# Mutating an antibody Fv against an RpiR-type helix-turn-helix domain

The target was an HTH RpiR-type domain-containing protein from Rhizobiaceae, possibly just one domain of it. The site was mostly helical, mixing charged and hydrophobic side chains. All structures and binding outcomes here were computed, not measured.

Target: MLQDRDHRPPATLQELKYLIAKRQIVFPSSLEQVARQIIERPEMIAFESAAAIARNCGVSQTTVHRLAQHIGFQTYGEFREMIRDHLRKIAAHQR

Starting Fv: VH: EVQLVESGGGLVQPGGSLRLSCAASGFTFSSYYMSWVRQAPGKGLEWVSLISGKGRTNYADSVKGRFIISRDNSKNTLYLQMNSLRAEDTAVYYCARDNKLGGLDVWGQGTTVTVSS VL: DIQLTQSPSFLSASVGDRVTITCRASQGFFTIMAWYQQKPGKAPKLLIYGDYILHSGVPSRFSGSGSGTEFKLTISSLQPEDFATYYCQQLTANGRYTFGQGTRLEIK

Antibody residues are marked HC (heavy chain) or LC (light chain) and numbered sequentially along each chain; unmarked residues are the target's. Each variant was made from, and compared with, the best design so far, the incumbent.

## 1. HC p.Asp98Val

In CDR-H3, HC Asp98 formed a salt bridge with Lys22 and both packed against and hydrogen-bonded to Tyr18. With valine, the modelled interaction got far weaker. No reliable pose emerged, but losing the carboxylate beside Lys22 was a plausible cause.

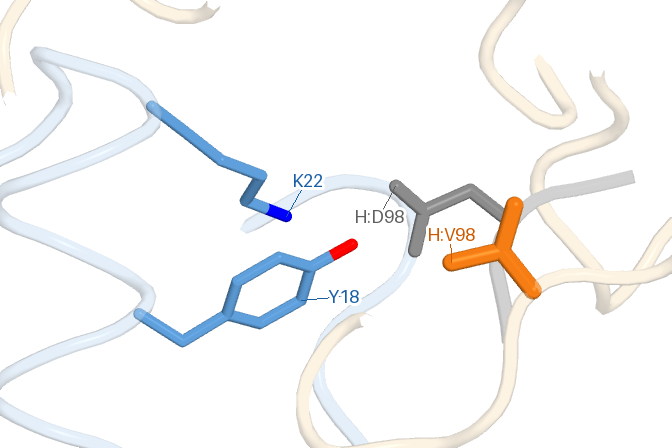
HC p.Asp98Val near Tyr18 and Lys22, with the old side chain gray, the new one orange and target residues blue. Only one of the repeated predictions is pictured each time, with dashes for its possible hydrogen bonds; a bond that most other predictions lack is treated as absent in the text.

## 2. LC p.Phe29Tyr and LC p.Leu91Phe

LC Phe29 (CDR-L1) lay against Arg36, and LC Leu91 (CDR-L3) against Tyr18, Ala21 and Lys22. Enlarging both was predicted to weaken binding. The pose was too uncertain to show why, or which mutation mattered.

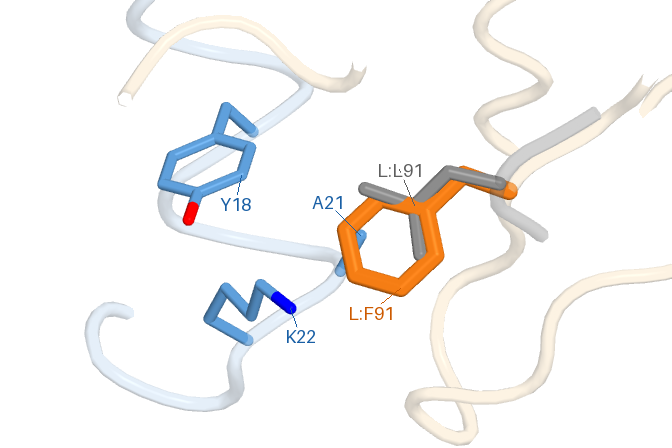
LC p.Leu91Phe with Tyr18, Ala21 and Lys22.

## 3. LC p.Ala93Leu

LC Ala93, in CDR-L3, only grazed Ile20 and Ala21. Leucine strengthened the modelled interaction and was carried forward. It packed against Ile20, probably burying hydrophobic surface that a methyl group could not cover. HC Asn99 also gained a backbone hydrogen bond to Tyr18.

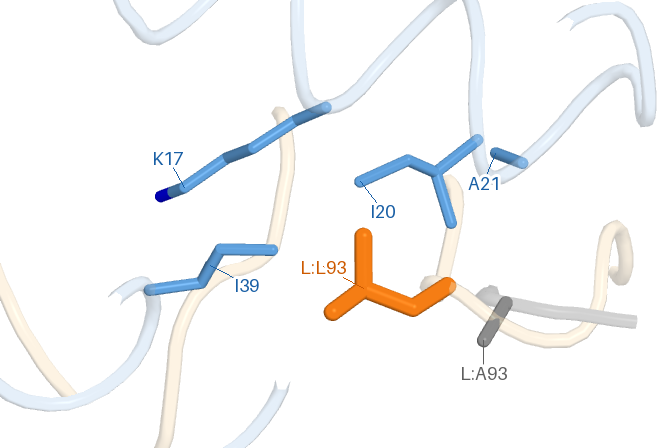
LC p.Ala93Leu with Lys17, Ile20, Ala21 and Ile39.

## 4. HC p.Asp98Glu and LC p.Gly95Ser

In the incumbent, HC Asp98 paired with Lys22, while LC Gly95 (CDR-L3) brushed Ala21. Predicted binding strengthened, and both mutations were kept.

HC Glu98 retained the salt bridge and hydrogen-bonded to Tyr18. LC Ser95 and LC Asn94 made main-chain hydrogen bonds with Ala21, HC Leu101 reached Tyr18, and LC Asp51 paired with Lys17. These gains apparently outweighed hydrogen bonds lost from HC Tyr33, HC Arg56 and HC Asn99, though neither mutation could be credited alone.

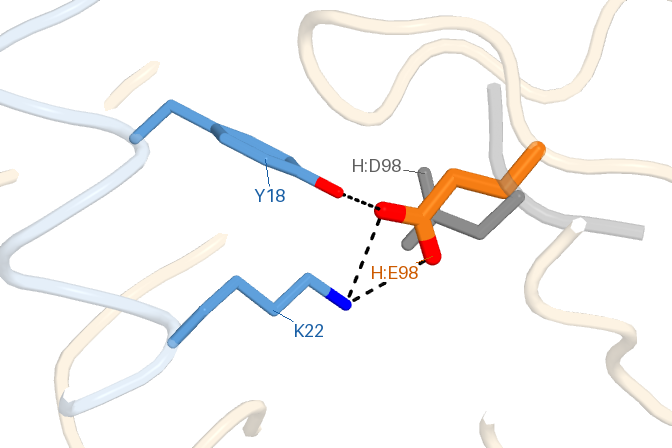
HC p.Asp98Glu with Tyr18 and Lys22.

## 5. LC p.Phe29Val and LC p.Ile32Leu

Within CDR-L1, LC Phe29 rested on Arg36, and LC Ile32 on Lys17 and Tyr18. The modelled interaction got stronger, making this variant the incumbent. LC Val29 added Glu40 to these contacts, LC Leu32 added Gln14, and LC Leu91 packed against Lys22. Together, the mutations seemed to seat the loop more snugly.

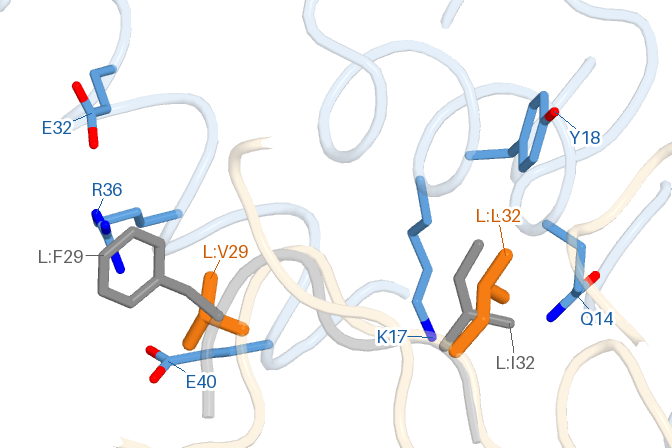
LC p.Ile32Leu and LC p.Phe29Val with Gln14, Lys17, Tyr18, Glu32, Arg36 and Glu40.

## 6. LC p.Leu93Ala

LC Leu93 packed against Ile20. Reverting it weakened predicted binding. Alanine merely skimmed Ala21, and LC Tyr97 lost its hydrogen bond to Lys22, again suggesting that covering Ile20 helped anchor CDR-L3.

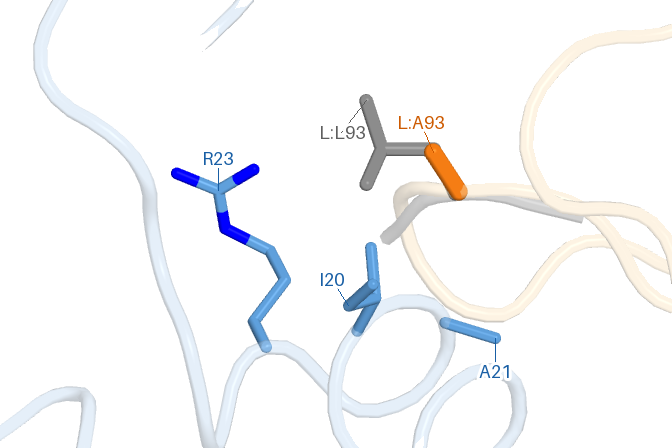
LC p.Leu93Ala with Ile20, Ala21 and Arg23.

## 7. LC p.Val29Asn and LC p.Gly50Lys

LC Val29 sat against Arg36 and Glu40; LC Gly50, in CDR-L2, scarcely met Gln14. The pair was predicted to weaken binding greatly. LC Asn29 hydrogen-bonded to Arg36 and, through backbone, to Glu40. LC Lys50 packed against Gln14, while HC Leu101 lost Gln14 and Tyr18. The lysine may have crowded CDR-H3, but it was not tested alone.

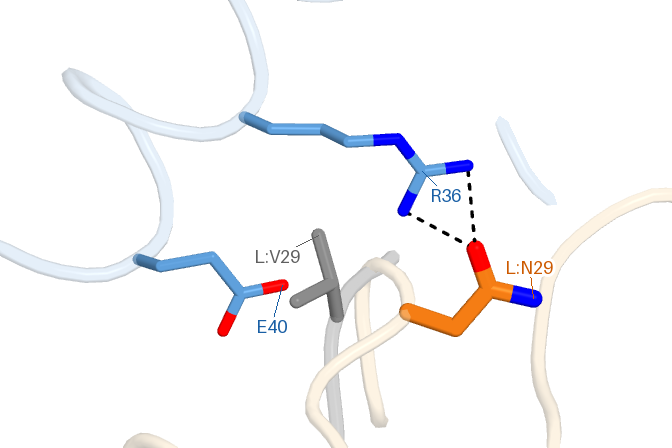
LC p.Val29Asn with Arg36 and Glu40.

## 8. HC p.Lys54Ser

HC Lys54, in CDR-H2, made only glancing contact with Asp4. Serine left the modelled interaction essentially unchanged and was not adopted. It had no persistent partner, so the lysine had probably contributed little.

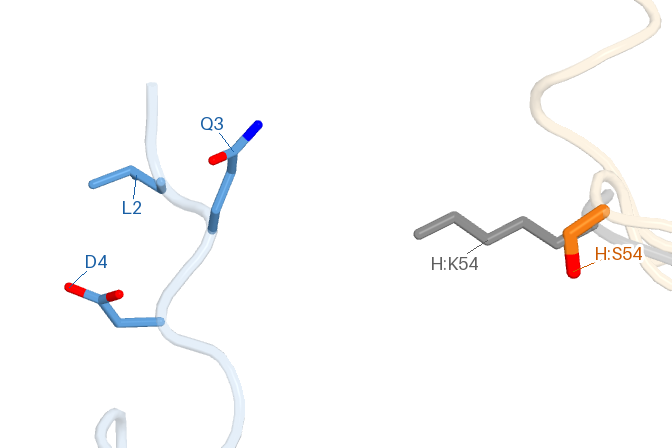
HC p.Lys54Ser with Leu2, Gln3 and Asp4.

## 9. LC p.Asn94Gly

LC Asn94 (CDR-L3) leaned on Arg23 and shared a main-chain hydrogen bond with Ala21. Predicted binding held steady, and the incumbent stayed. Glycine kept that bond, which needs no side chain. New contacts from HC Tyr32 to Met1 and HC Arg56 to Asp4 may have offset losing Arg23.

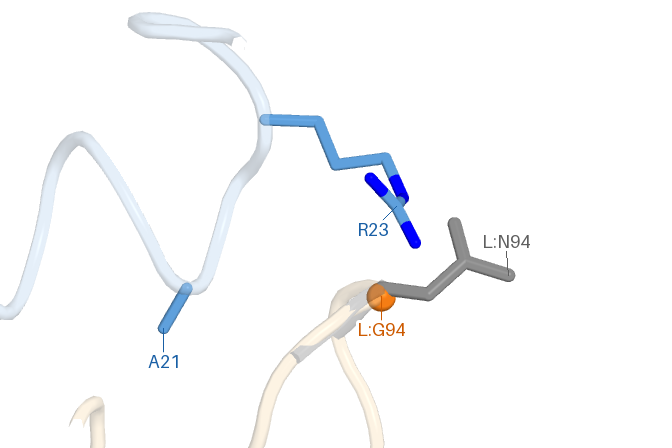
LC p.Asn94Gly with Ala21 and Arg23.

## 10. LC p.Thr92Ser

LC Thr92, in CDR-L3, lay just within reach of Ala21. Serine made no appreciable difference to predicted binding and was not retained. Its contact was equally marginal, so the missing methyl group apparently did little.

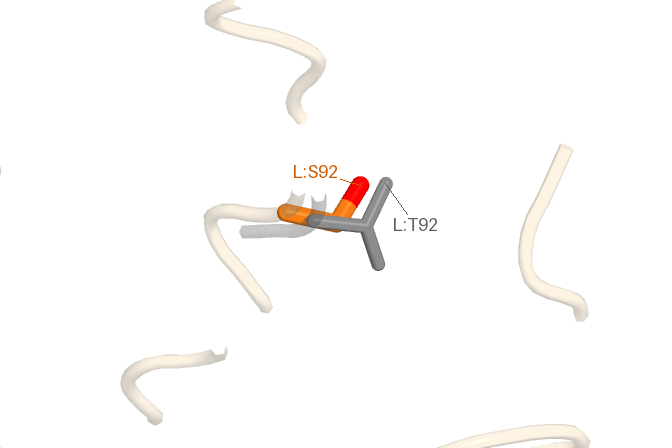
LC p.Thr92Ser, with no target residue close enough to draw.

## 11. LC p.Leu32Tyr

LC Leu32 nestled against Gln14, Lys17 and Tyr18. The modelled interaction became much weaker with tyrosine. Only the Lys17 contact survived, suggesting that the rigid ring did not fit where leucine had.

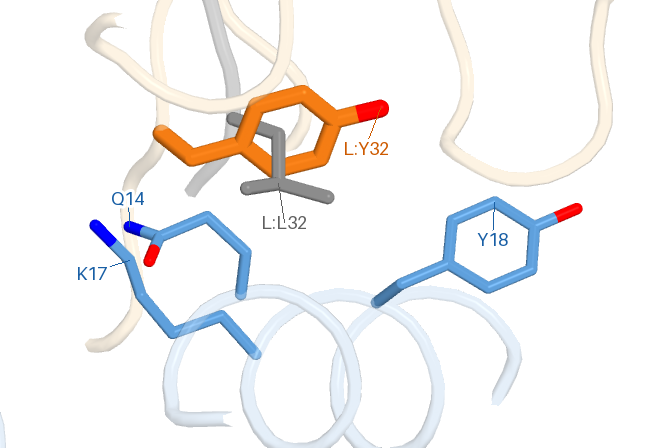
LC p.Leu32Tyr with Gln14, Lys17 and Tyr18.

## 12. LC p.Phe30Tyr

LC Phe30, in CDR-L1, covered Ile20, Glu32, Ala35, Arg36 and Ile39. Predicted binding was about the same, so phenylalanine stayed. Tyrosine kept this packing except at Ala35, and hydrogen-bonded to Glu32 and the Arg36 backbone. Those bonds perhaps only repaid the cost of stripping water from the hydroxyl.

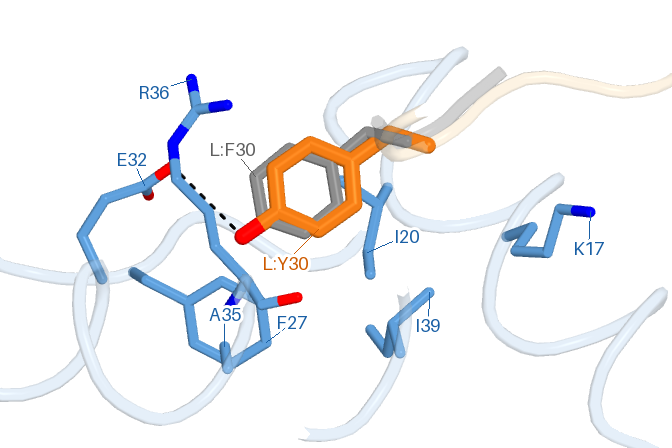
LC p.Phe30Tyr with Lys17, Ile20, Phe27, Glu32, Ala35, Arg36 and Ile39.

## 13. HC p.Tyr33Arg

HC Tyr33, in CDR-H1, lay against Lys22. Arginine was predicted to weaken binding sharply. It still touched Lys22, but the HC Glu98 salt bridge vanished, as did packing of LC Leu91 on Lys22 and HC Leu101 on Tyr18. Replacing the ring with a positive charge probably unsettled the lysine's surroundings.

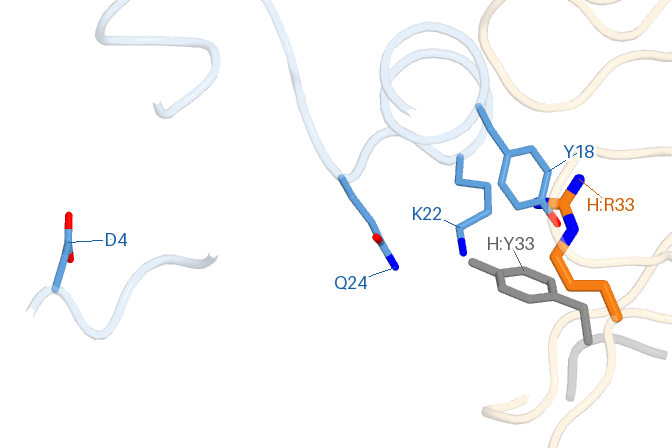
HC p.Tyr33Arg with Asp4, Tyr18, Lys22 and Gln24.

## 14. HC p.Lys54Gly and LC p.Phe30Leu

HC Lys54 brushed Asp4, while LC Phe30 spanned the patch around Ile20 and Ile39. The modelled interaction got weaker. HC Gly54 made no lasting contact, and LC Leu30 reached only the isoleucines. Since serine had been tolerated at HC 54, the lost ring was the likelier, though unproven, cause.

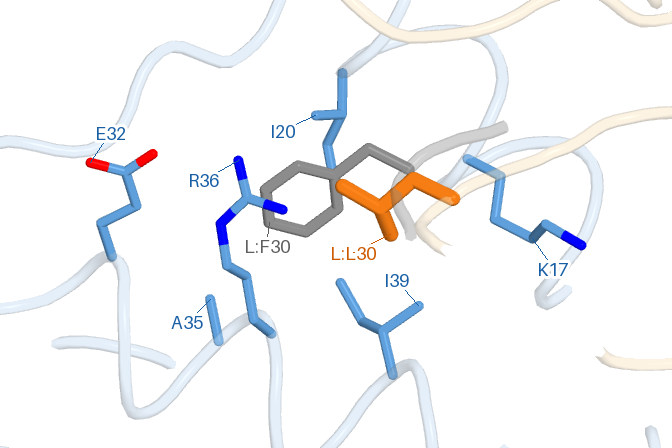
LC p.Phe30Leu with Lys17, Ile20, Glu32, Ala35, Arg36 and Ile39.

## 15. LC p.Leu32Val and LC p.Leu91Asn

Both leucines touched Tyr18, with LC Leu32 also meeting Gln14 and Lys17, and LC Leu91 meeting Ala21 and Lys22. Predicted binding fell steeply. LC Val32 no longer reached Gln14, LC Asn91 only skimmed Tyr18 and Ala21, and LC Asn94 left Arg23. Together, the mutations probably left the helix poorly covered.

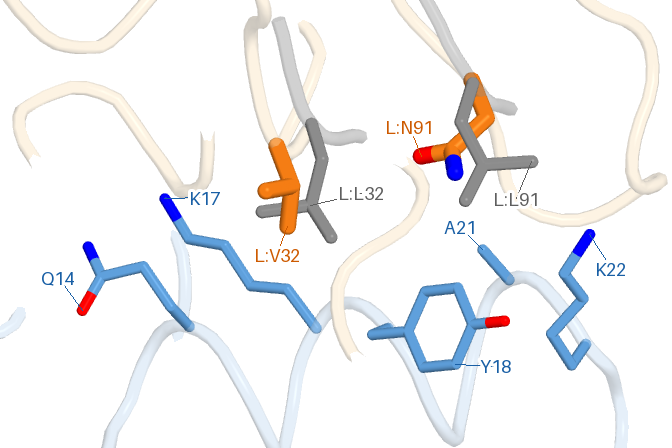
LC p.Leu32Val and LC p.Leu91Asn with Gln14, Lys17, Tyr18, Ala21 and Lys22.

## 16. HC p.Leu101Tyr and LC p.Thr92Pro

HC Leu101 (CDR-H3) packed against Gln14, Glu15 and Tyr18, whereas LC Thr92 grazed Ala21. This variant's modelled interaction was far weaker. HC Tyr101 hydrogen-bonded to Thr12 but gave up Tyr18; LC Pro92 stayed marginal, and LC Asn94 lost Arg23. Lost packing or a proline-strained loop could have outweighed the new polar contacts.

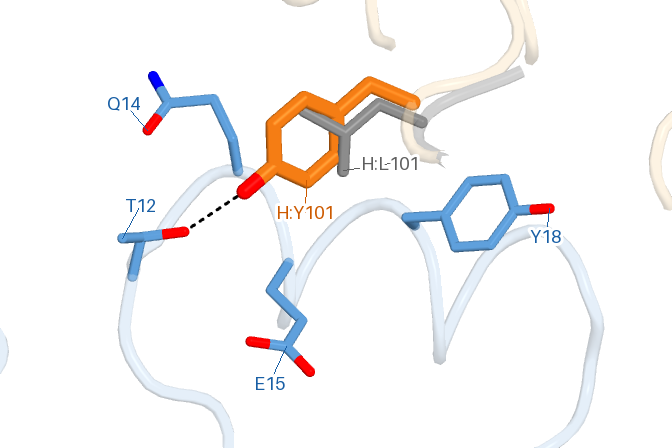
HC p.Leu101Tyr with Thr12, Gln14, Glu15 and Tyr18.

## 17. LC p.Phe30Gln

LC Phe30 filled the surface between Ile20, Glu32, Ala35, Arg36 and Ile39. Glutamine was predicted to weaken binding. It hardly reached Lys17 and Ile39, and LC Tyr97 lost its bond to Lys22. A flexible amide seemed a poor substitute for a broad aromatic face.

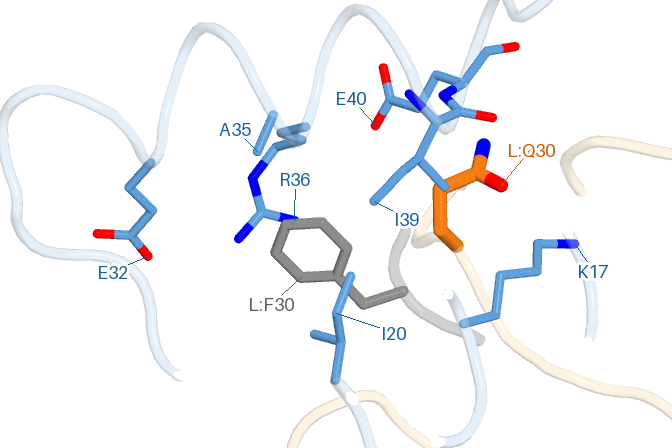
LC p.Phe30Gln with Lys17, Ile20, Glu32, Ala35, Arg36, Ile39 and Glu40.

## 18. HC p.Tyr33Gln and LC p.Ser95Gln

HC Tyr33 flanked Lys22, and LC Ser95 shared a main-chain hydrogen bond with Ala21. The modelled interaction weakened greatly. LC Gln95 kept that bond and packed against Lys22, but HC Gln33 only brushed the lysine, which lost its contacts with HC Glu98, LC Leu91 and LC Tyr97. The resemblance to variant 13 implicated the missing ring, although crowding by LC Gln95 remained possible.

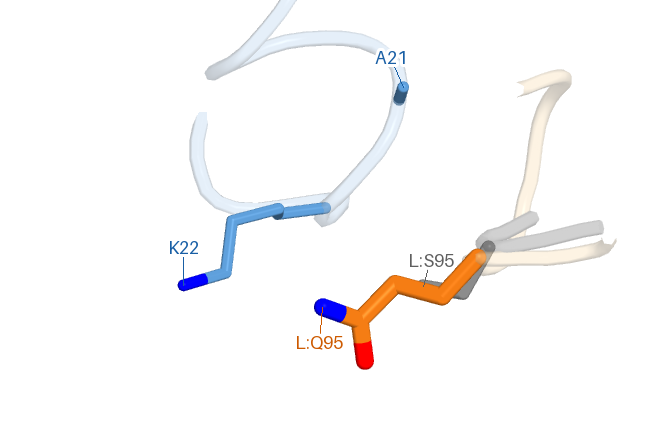
LC p.Ser95Gln with Ala21 and Lys22.

## The final design

Variant 5 was the best overall, carrying HC p.Asp98Glu with LC p.Phe29Val, p.Ile32Leu, p.Ala93Leu and p.Gly95Ser. Its predicted binding was far stronger than the starting Fv's, with moderate confidence in the modelled interface.

Final Fv: VH: EVQLVESGGGLVQPGGSLRLSCAASGFTFSSYYMSWVRQAPGKGLEWVSLISGKGRTNYADSVKGRFIISRDNSKNTLYLQMNSLRAEDTAVYYCARENKLGGLDVWGQGTTVTVSS VL: DIQLTQSPSFLSASVGDRVTITCRASQGVFTLMAWYQQKPGKAPKLLIYGDYILHSGVPSRFSGSGSGTEFKLTISSLQPEDFATYYCQQLTLNSRYTFGQGTRLEIK

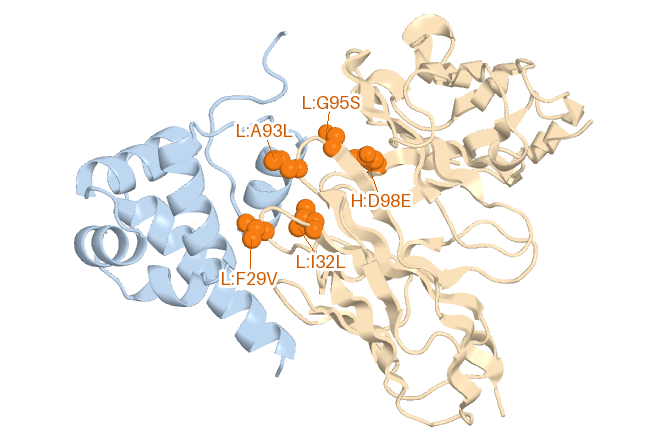
The final complex, with the target pale blue, the binder pale orange and side chains that differ from the start as orange spheres.

## What this target wants from a binder

The predictions favored enclosing Lys22 with a carboxylate at HC 98, tyrosines at HC 33 and LC 97, and leucine at LC 91. Along the same helix, they favored leucines at LC 32 and HC 101 against Gln14 and Tyr18, and at LC 93 against Ile20. The patch around Ile39 suited phenylalanine or tyrosine at LC 30, with valine alongside at LC 29.

LC Asp51 pairing with Lys17, LC Tyr52 meeting Gln14 and backbone hydrogen bonds to Lys17 and Ala21 completed the interface. HC 54, LC 92 and LC 94 tolerated smaller residues.

The predictions argued against removing the acid near Lys22, placing a positive charge beside it, putting tyrosine at LC 32, or shortening the hydrophobic side chains at LC 30 and LC 93. Extra hydrogen bonds did not rescue variants that lost close packing.